Recognition of an Enterobacter HEAT repeat protein by an antibody Fv

A helical arginine, held by an aspartate and by backbone groups of the antibody's third heavy-chain loop, was the most distinctive residue of this site on a HEAT repeat domain-containing protein from Enterobacter.

Target: MEILMEHDVVTRLIELTRKSDNRIAVSAIYALGEGAPTTREVIARLLELTNKADPELAAASASALGRIFRRR

Starting Fv: VH: QVQLVQSGAEVKKPGSSVKVSCKASGGTSNYQLIIWVRQAPGQGLEWMGRILPTLGAANYAQKFQGRVTITADKSTTTAYMELSSLRSEDTAVYYCARDDLRQPDGGIDDWGQGTLVTVSS VL: DIQMTQSPSTLSASVGDRVTITCRASQSVSSGLAWYQQKPGKAPKLLIYKASTLQSGVPSRFSGSGSGTEFTLTISSLQPDDFATYYCQQLFYAPETFGQGTKLEIK

Predicted structure:
Amino acid sequence: MEILMEHDVVTRLIELTRKSDNRIAVSAIYALGEGAPTTREVIARLLELTNKADPELAAASASALGRIFRRR
Amino acid sequence: QVQLVQSGAEVKKPGSSVKVSCKASGGTSNYQLIIWVRQAPGQGLEWMGRILPTLGAANYAQKFQGRVTITADKSTTTAYMELSSLRSEDTAVYYCARDDLRQPDGGIDDWGQGTLVTVSS
Amino acid sequence: DIQMTQSPSTLSASVGDRVTITCRASQSVSSGLAWYQQKPGKAPKLLIYKASTLQSGVPSRFSGSGSGTEFTLTISSLQPDDFATYYCQQLFYAPETFGQGTKLEIK
């Protein structure tokens, strides 16, 4: 069973998804997909990102959403 | 005006399955989860699972894993909950509810009317 | 799963009384806690969300407090319409579990 992230780590990763440098934001998005619990906060942020005009963030977020629902 | 309208009451035999529908009207969006909660007679509320209709992705409480399947049809704005291998302890009112993730710290304020499922021989 | 424990299970009180219901989580749920009122034959009605925020249309005699693992719902002056069962629900982690309920009976 995969160990899920502590809330403080989730909060920090969500903050990093707001960074203007896409390398940082995409890395944070993928980290959420790998280890974040499927909380309303995480789902909401990833959904918001799928609606962004930036296709790189949207694609990463769609992938992360699929990944967190497949866990559990 | 937002409403969740559920299918009617059902009487089922042990070992069979039931599929309850939940049709949403007004205000649907890609930010909504549909949650399923049940309540046995005289008992408390029990969270069963939820679905994100935009992805068709669902997750379930461990107690129901393997017996429950939650699905959604975006074209009809209807979610379904199917519970298999029914037993008498599955007799309950089954509710659907809407969780609007535009406010992810909000509560669950939009509930269906409930569907009574009675499991008896 | 996070266990939610309400106390008391049953509470008898008179109109005008101040009533307090407690909900304890088995691990921190931050402020992701909601309170519901349910009358027989009806779906639950949201009263409080985010531990202390009053839902629109809910009378101001209802209030909520707490964070982490300990939460309270308070009715400052009990009215006849407040006869019901009350549930807490944590909305922080799935499964988003409910407390077992508190039945409030009017004397």

Binder residues carry the prefix HC (heavy chain) or LC (light chain), target residues have none, and numbering is sequential along each chain. All structures and binding effects were model predictions, and experiments might show otherwise.

The arginine, R40, formed its salt bridge with HC D99. CDR-H2 lay against the hydrophobic L47, L65 and F69, while CDR-L3 met H7, P37 and T39. Each variant was compared with the best design so far, called the parent.

1. For predicted binding, LC G32->Y + LC Y93->N was beneficial. In CDR-L1, where glycine had made no lasting contact, tyrosine rested against H7 and T39 and hydrogen-bonded to E41. In CDR-L3, asparagine gave up the old ring's contact with T39, kept P37, reached L4 and hydrogen-bonded to E2 and T38. Either substitution could have supplied the gain, and both were carried forward.

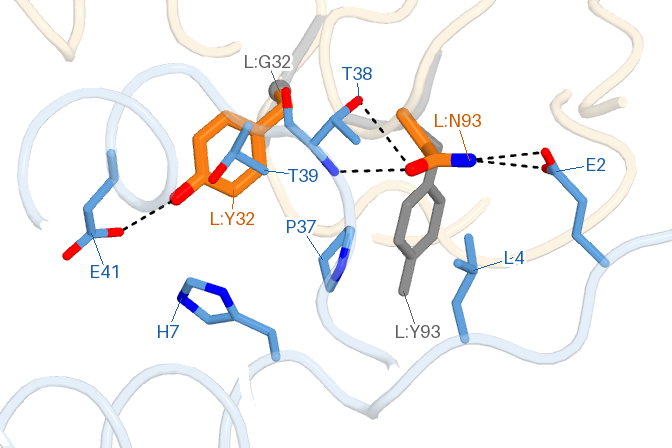
LC G32->Y + LC Y93->N near E2, L4, H7, P37, T38, T39 and E41, with old side chains gray, new ones orange and target residues blue. Dashes in these pictures mark polar contacts in a single prediction; only those that persist from model to model count as bonds in the text.

2. There was reason to expect stronger binding from HC A57->L. Alanine in CDR-H2 had reached only F69, whereas leucine spanned L65 and F69, and nearby HC L55 shifted from L65 to L47. The larger side chain probably covered this nonpolar patch more fully. The variant became the parent.

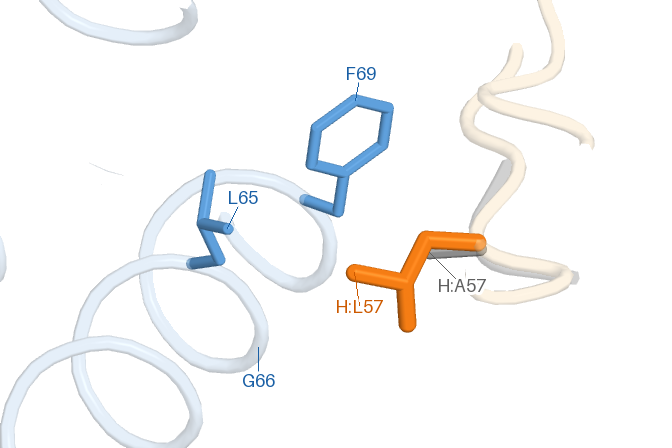
HC A57->L beside target L65, G66 and F69.

3. Introducing HC L52->M + LC L91->H left predicted affinity essentially unchanged. Methionine in CDR-H2 added L65 to leucine's contacts with L47 and F69. Histidine in CDR-L3 packed against and hydrogen-bonded to R40, which leucine had only grazed. The added contacts brought no net advantage, and the parent was kept.

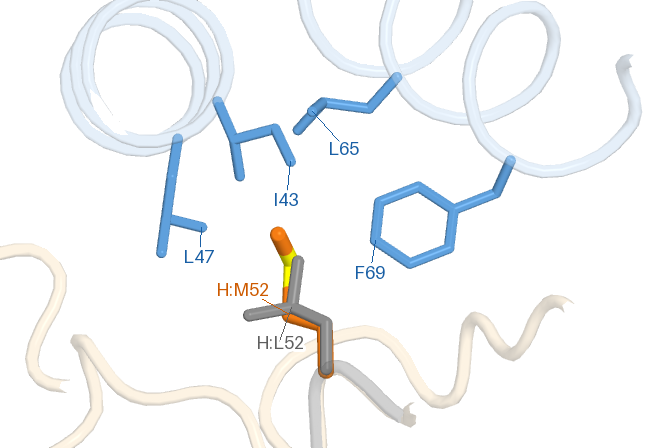
HC L52->M among target I43, L47, L65 and F69.

4. The model suggested that HC G106->S left affinity about where it was. Glycine in CDR-H3 had hydrogen-bonded to R40 through its backbone, while serine only brushed the arginine. That bond seemed dispensable, but the substitution was not adopted.

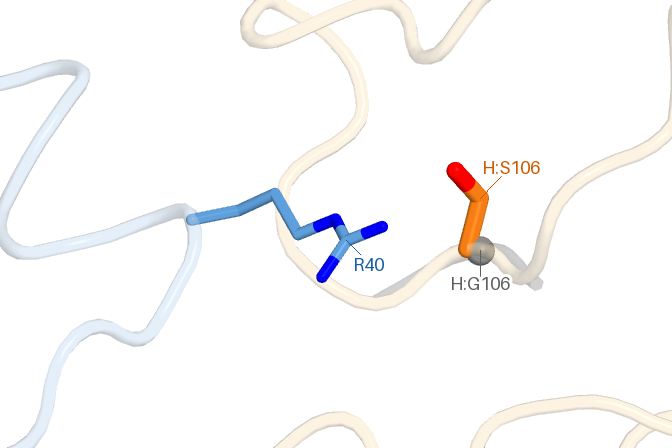
HC G106->S beside target R40.

5. The LC N93->M variant was predicted to bind less strongly. Methionine still touched L4 but lost P37 and asparagine's hydrogen bonds to the side chain and backbone of T38. New hydrogen bonds elsewhere, to R40 and H7, did not compensate. A short amide that can both donate and accept hydrogen bonds apparently suited this target loop, and asparagine stayed.

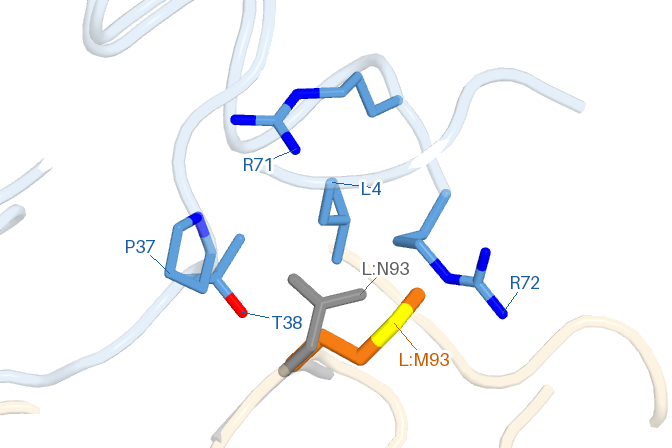
LC N93->M with target L4, P37, T38, R71 and R72.

6. When HC P104->N + LC N93->I was made, computed binding went down. In CDR-H3, asparagine traded proline's packing against R40 and E41 for a backbone hydrogen bond to R40. Isoleucine kept only L4, and LC F92 lost a backbone bond to T39. The resemblance to variant 5 pointed to the missing T38 bonds, although neither substitution was tested alone. Both were dropped.

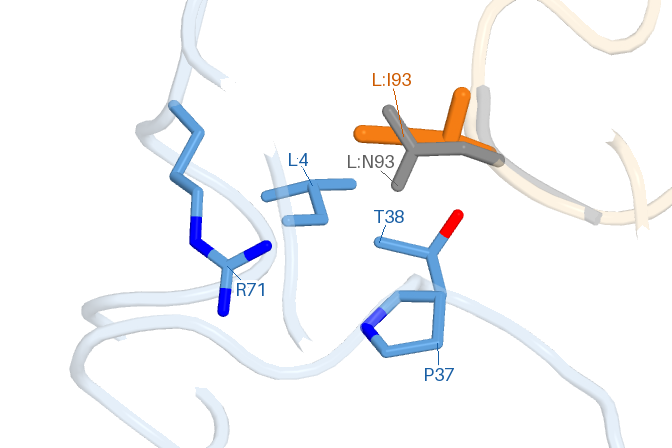
LC N93->I with target L4, P37, T38 and R71.

7. For modelled binding, HC G106->T was inconsequential. Like serine, threonine replaced glycine's backbone bond to R40 with a glancing contact. Even a branched side chain appeared to fit here, though it gave no reason to change the parent.

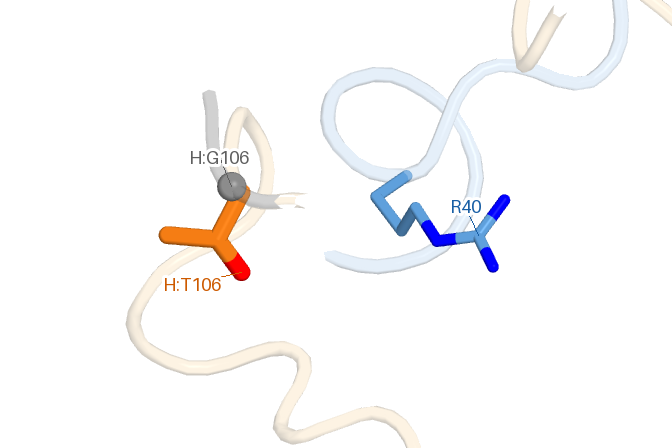
HC G106->T beside target R40.

8. HC P104->Y was expected to make binding neither stronger nor weaker. Proline had lain against both R40 and E41, and tyrosine retained only E41. Proline's rigid ring therefore seemed unnecessary in this loop, but it remained in the parent.

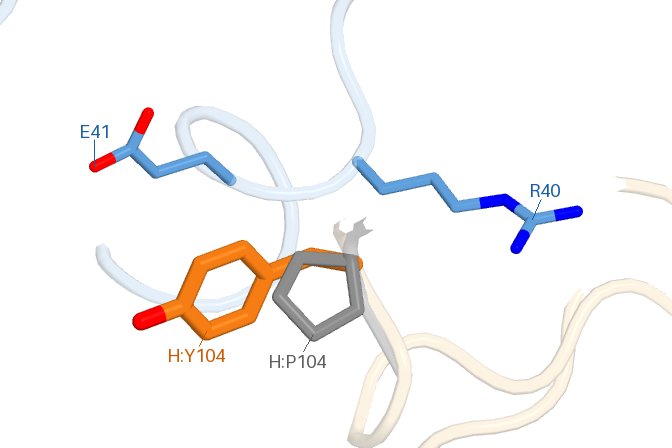
HC P104->Y beside target R40 and E41.

9. Introducing HC I108->E left computed affinity much the same. Isoleucine in CDR-H3 had been at the fringe of R40, and glutamate found no stable target partner. Placing a negative charge in the arginine's neighborhood was not enough to create a salt bridge, and the variant was set aside.

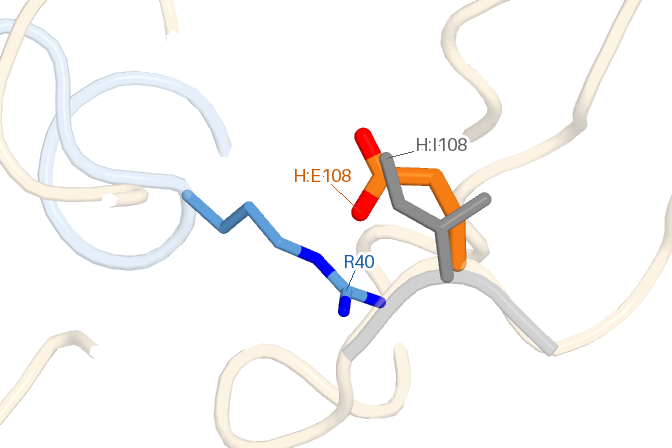
HC I108->E with target R40.

10. According to the model, HC Q32->S + HC T54->V left affinity near the parent's level. Neither glutamine nor serine at the CDR-H1 position engaged the target steadily. In CDR-H2, valine met L47 as the similarly shaped threonine had, suggesting that the hydroxyl mattered little. Neither substitution was retained.

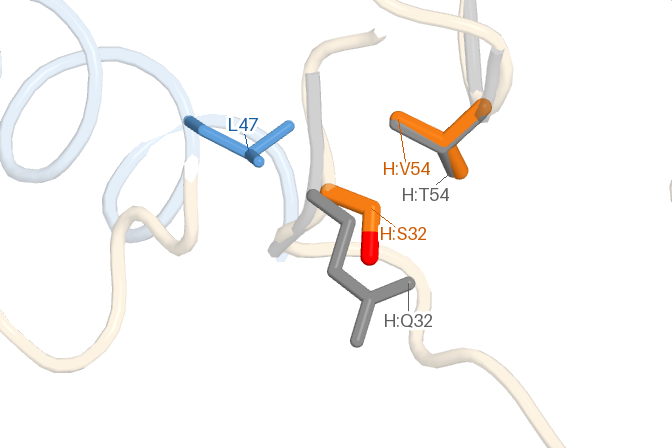
HC Q32->S + HC T54->V with target L47.

11. The HC T54->I variant was predicted to bind about as strongly as the parent. Isoleucine also rested on L47, and its extra bulk reached nothing new. The position seemed indifferent among these beta-branched residues, so threonine stayed.

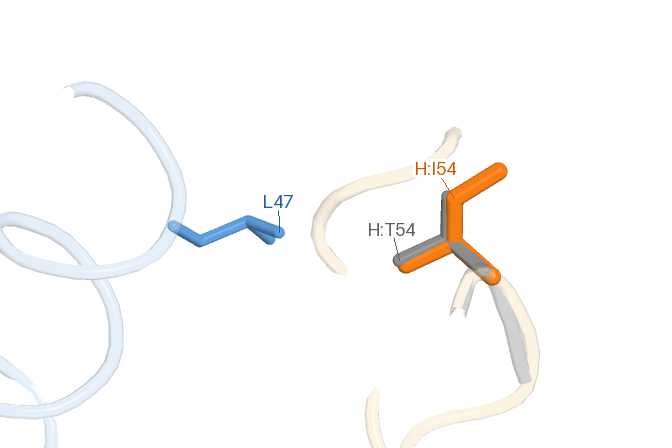
HC T54->I beside target L47.

12. With HC Y31->L + HC L55->M, modelled binding stayed put. Leucine in CDR-H1 lost tyrosine's contact with L47, while methionine in CDR-H2 kept L47 and extended to A62. Nearby, HC T54 left L47 and HC L52 gained L65. Gains and losses may have cancelled, and the parent stood.

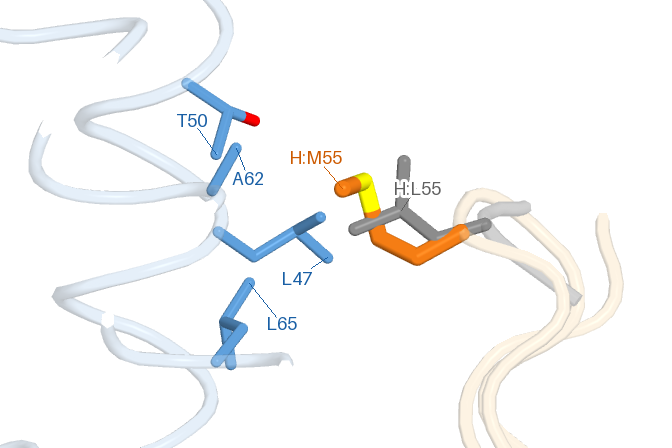
HC L55->M near target L47, T50, A62 and L65.

13. For predicted binding, HC G107->S was beneficial. Both glycine and serine only skimmed R40, so direct contacts did not explain the gain. Elsewhere HC L33 gained I43, HC L52 gained L65 and HC R50 bonded to the T38 backbone, while HC L55, HC L101 and HC P104 lost packing against L47, I43 and R40, respectively. Serine may have restricted CDR-H3 and adjusted how the Fv sat. This variant became the parent.

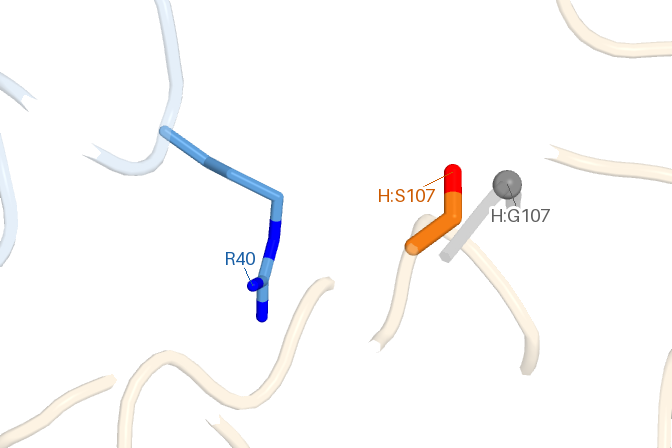
HC G107->S beside target R40.

14. There was reason to expect far weaker binding from HC D100->S + LC S30->Q. In CDR-H3, serine lost the backbone hydrogen bond that aspartate had made to R40, while glutamine in CDR-L1 turned a marginal contact with H7 into packing. HC L33 also lost I43, and HC R50 its bond to the T38 backbone. Aspartate may have supported the loop's shape, but the two effects could not be separated. Both substitutions were discarded.

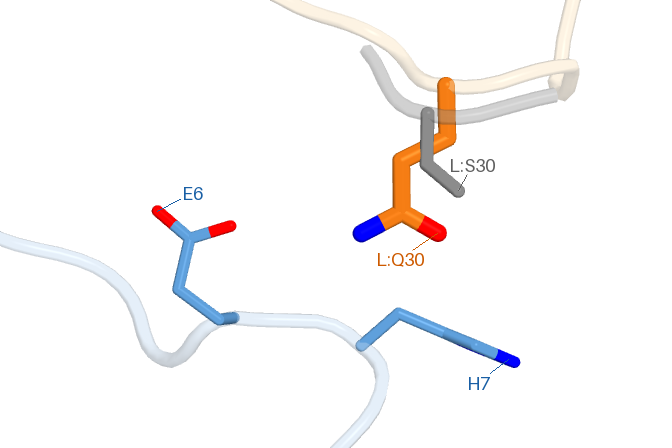
LC S30->Q near target E6 and H7.

15. Introducing LC E96->Y decreased predicted affinity. Glutamate in CDR-L3 had scarcely reached T38, whereas tyrosine hydrogen-bonded to its backbone. However, HC R50 lost its bonds to both the backbone and side chain of T38, and HC L33 lost I43. The bulky ring plausibly displaced a more useful partner, and glutamate was kept.

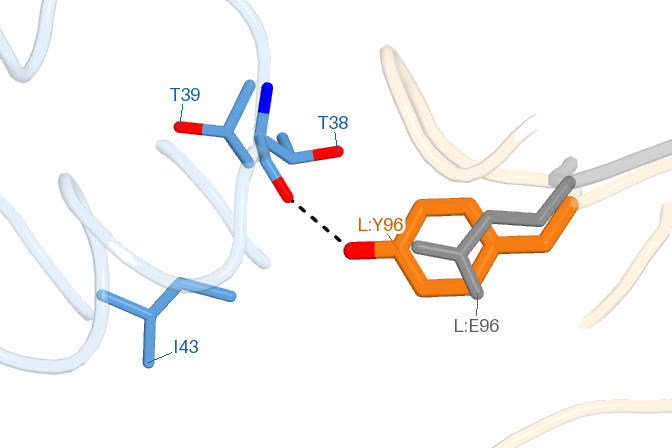
LC E96->Y near target T38, T39 and I43.

16. The model suggested that HC G106->S, now next to HC S107, again left affinity about where it was. This time serine preserved glycine's backbone bond to R40. The similar outcome with and without that bond argued that it was not decisive, and the parent was unchanged.

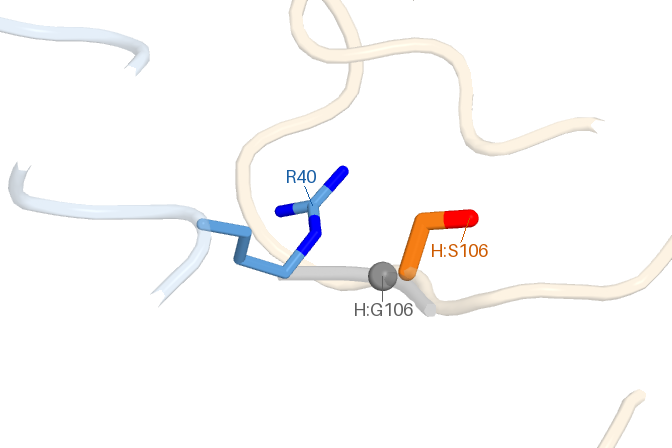
HC G106->S with target R40.

17. The HC L52->G + LC F92->S variant was predicted to bind far less strongly. In the parent, leucine had nestled among I43, L47, L65 and F69, and phenylalanine had covered L4 and P37 while its backbone bonded to that of T38. The variant could not be placed reliably on the target, so its contacts were unknown. Removing hydrophobic bulk from both chains was the likely cause, with each share unresolved, and the pair was rejected.

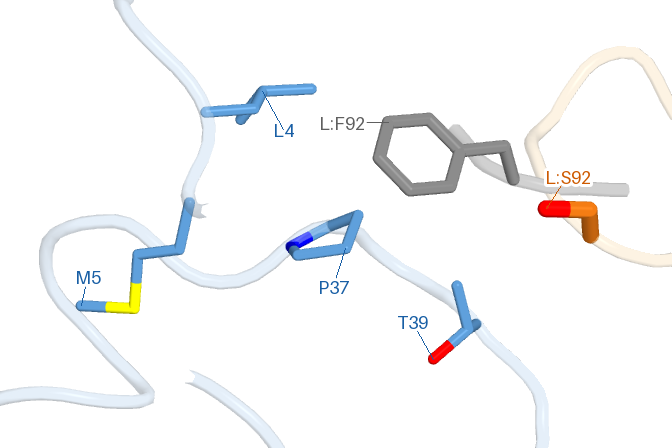
LC F92->S with target L4, M5, P37 and T39.

18. When HC Y31->R was made, computed binding held roughly steady. Tyrosine had touched L47 and hydrogen-bonded to N51, whereas arginine lay along L47 and E48 without forming a salt bridge. Its long side chain may have offered comparable packing, and tyrosine was retained.

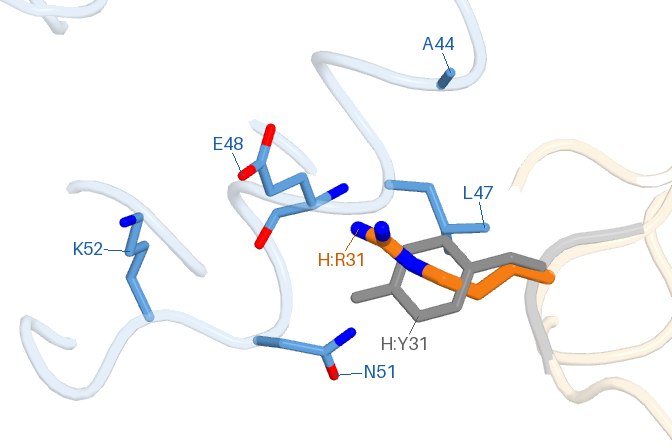
HC Y31->R near target A44, L47, E48, N51 and K52.

The best design was variant 13, which carried HC A57->L + HC G107->S + LC G32->Y + LC Y93->N. Its interface was modelled with confidence, and it was predicted to bind far better than the starting Fv.

Final Fv: VH: QVQLVQSGAEVKKPGSSVKVSCKASGGTSNYQLIIWVRQAPGQGLEWMGRILPTLGLANYAQKFQGRVTITADKSTTTAYMELSSLRSEDTAVYYCARDDLRQPDGSIDDWGQGTLVTVSS VL: DIQMTQSPSTLSASVGDRVTITCRASQSVSSYLAWYQQKPGKAPKLLIYKASTLQSGVPSRFSGSGSGTEFTLTISSLQPDDFATYYCQQLFNAPETFGQGTKLEIK

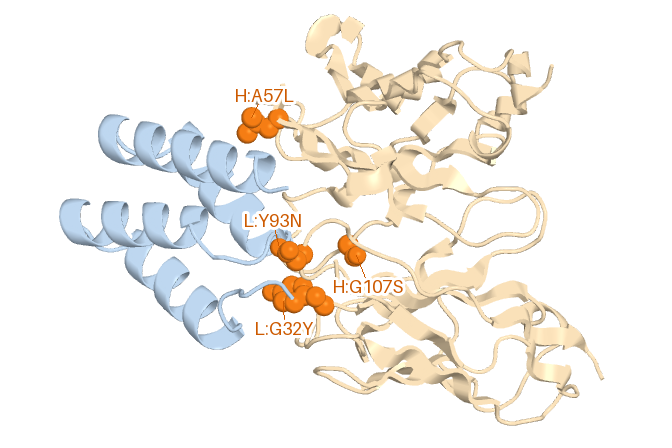
The final complex, with the target pale blue, the binder pale orange and the side chains that differ from the start as orange spheres.

The predictions favored a binder that matched three parts of this target. The helical patch of I43, L47, L65 and F69 suited sizable aliphatic side chains, as in HC L52 and HC L57. R40 was held by the carboxylate of HC D99 and by CDR-H3 backbone groups, in a loop that did better with serine than glycine at HC 107. The T38 loop called for hydrogen-bonding partners, LC N93 and HC R50, flanked by the aromatic LC F92 on L4 and P37 and LC Y32 on H7, T39 and E41.

The predictions disfavored nonpolar replacements for LC N93 and tyrosine at LC 96, and most strongly the paired changes HC L52->G + LC F92->S and HC D100->S + LC S30->Q. HC positions 31, 54, 104, 106 and 108 tolerated substitution without gain. An added contact was no guarantee of better predicted binding, least of all when existing hydrogen bonds to T38 were lost along the way.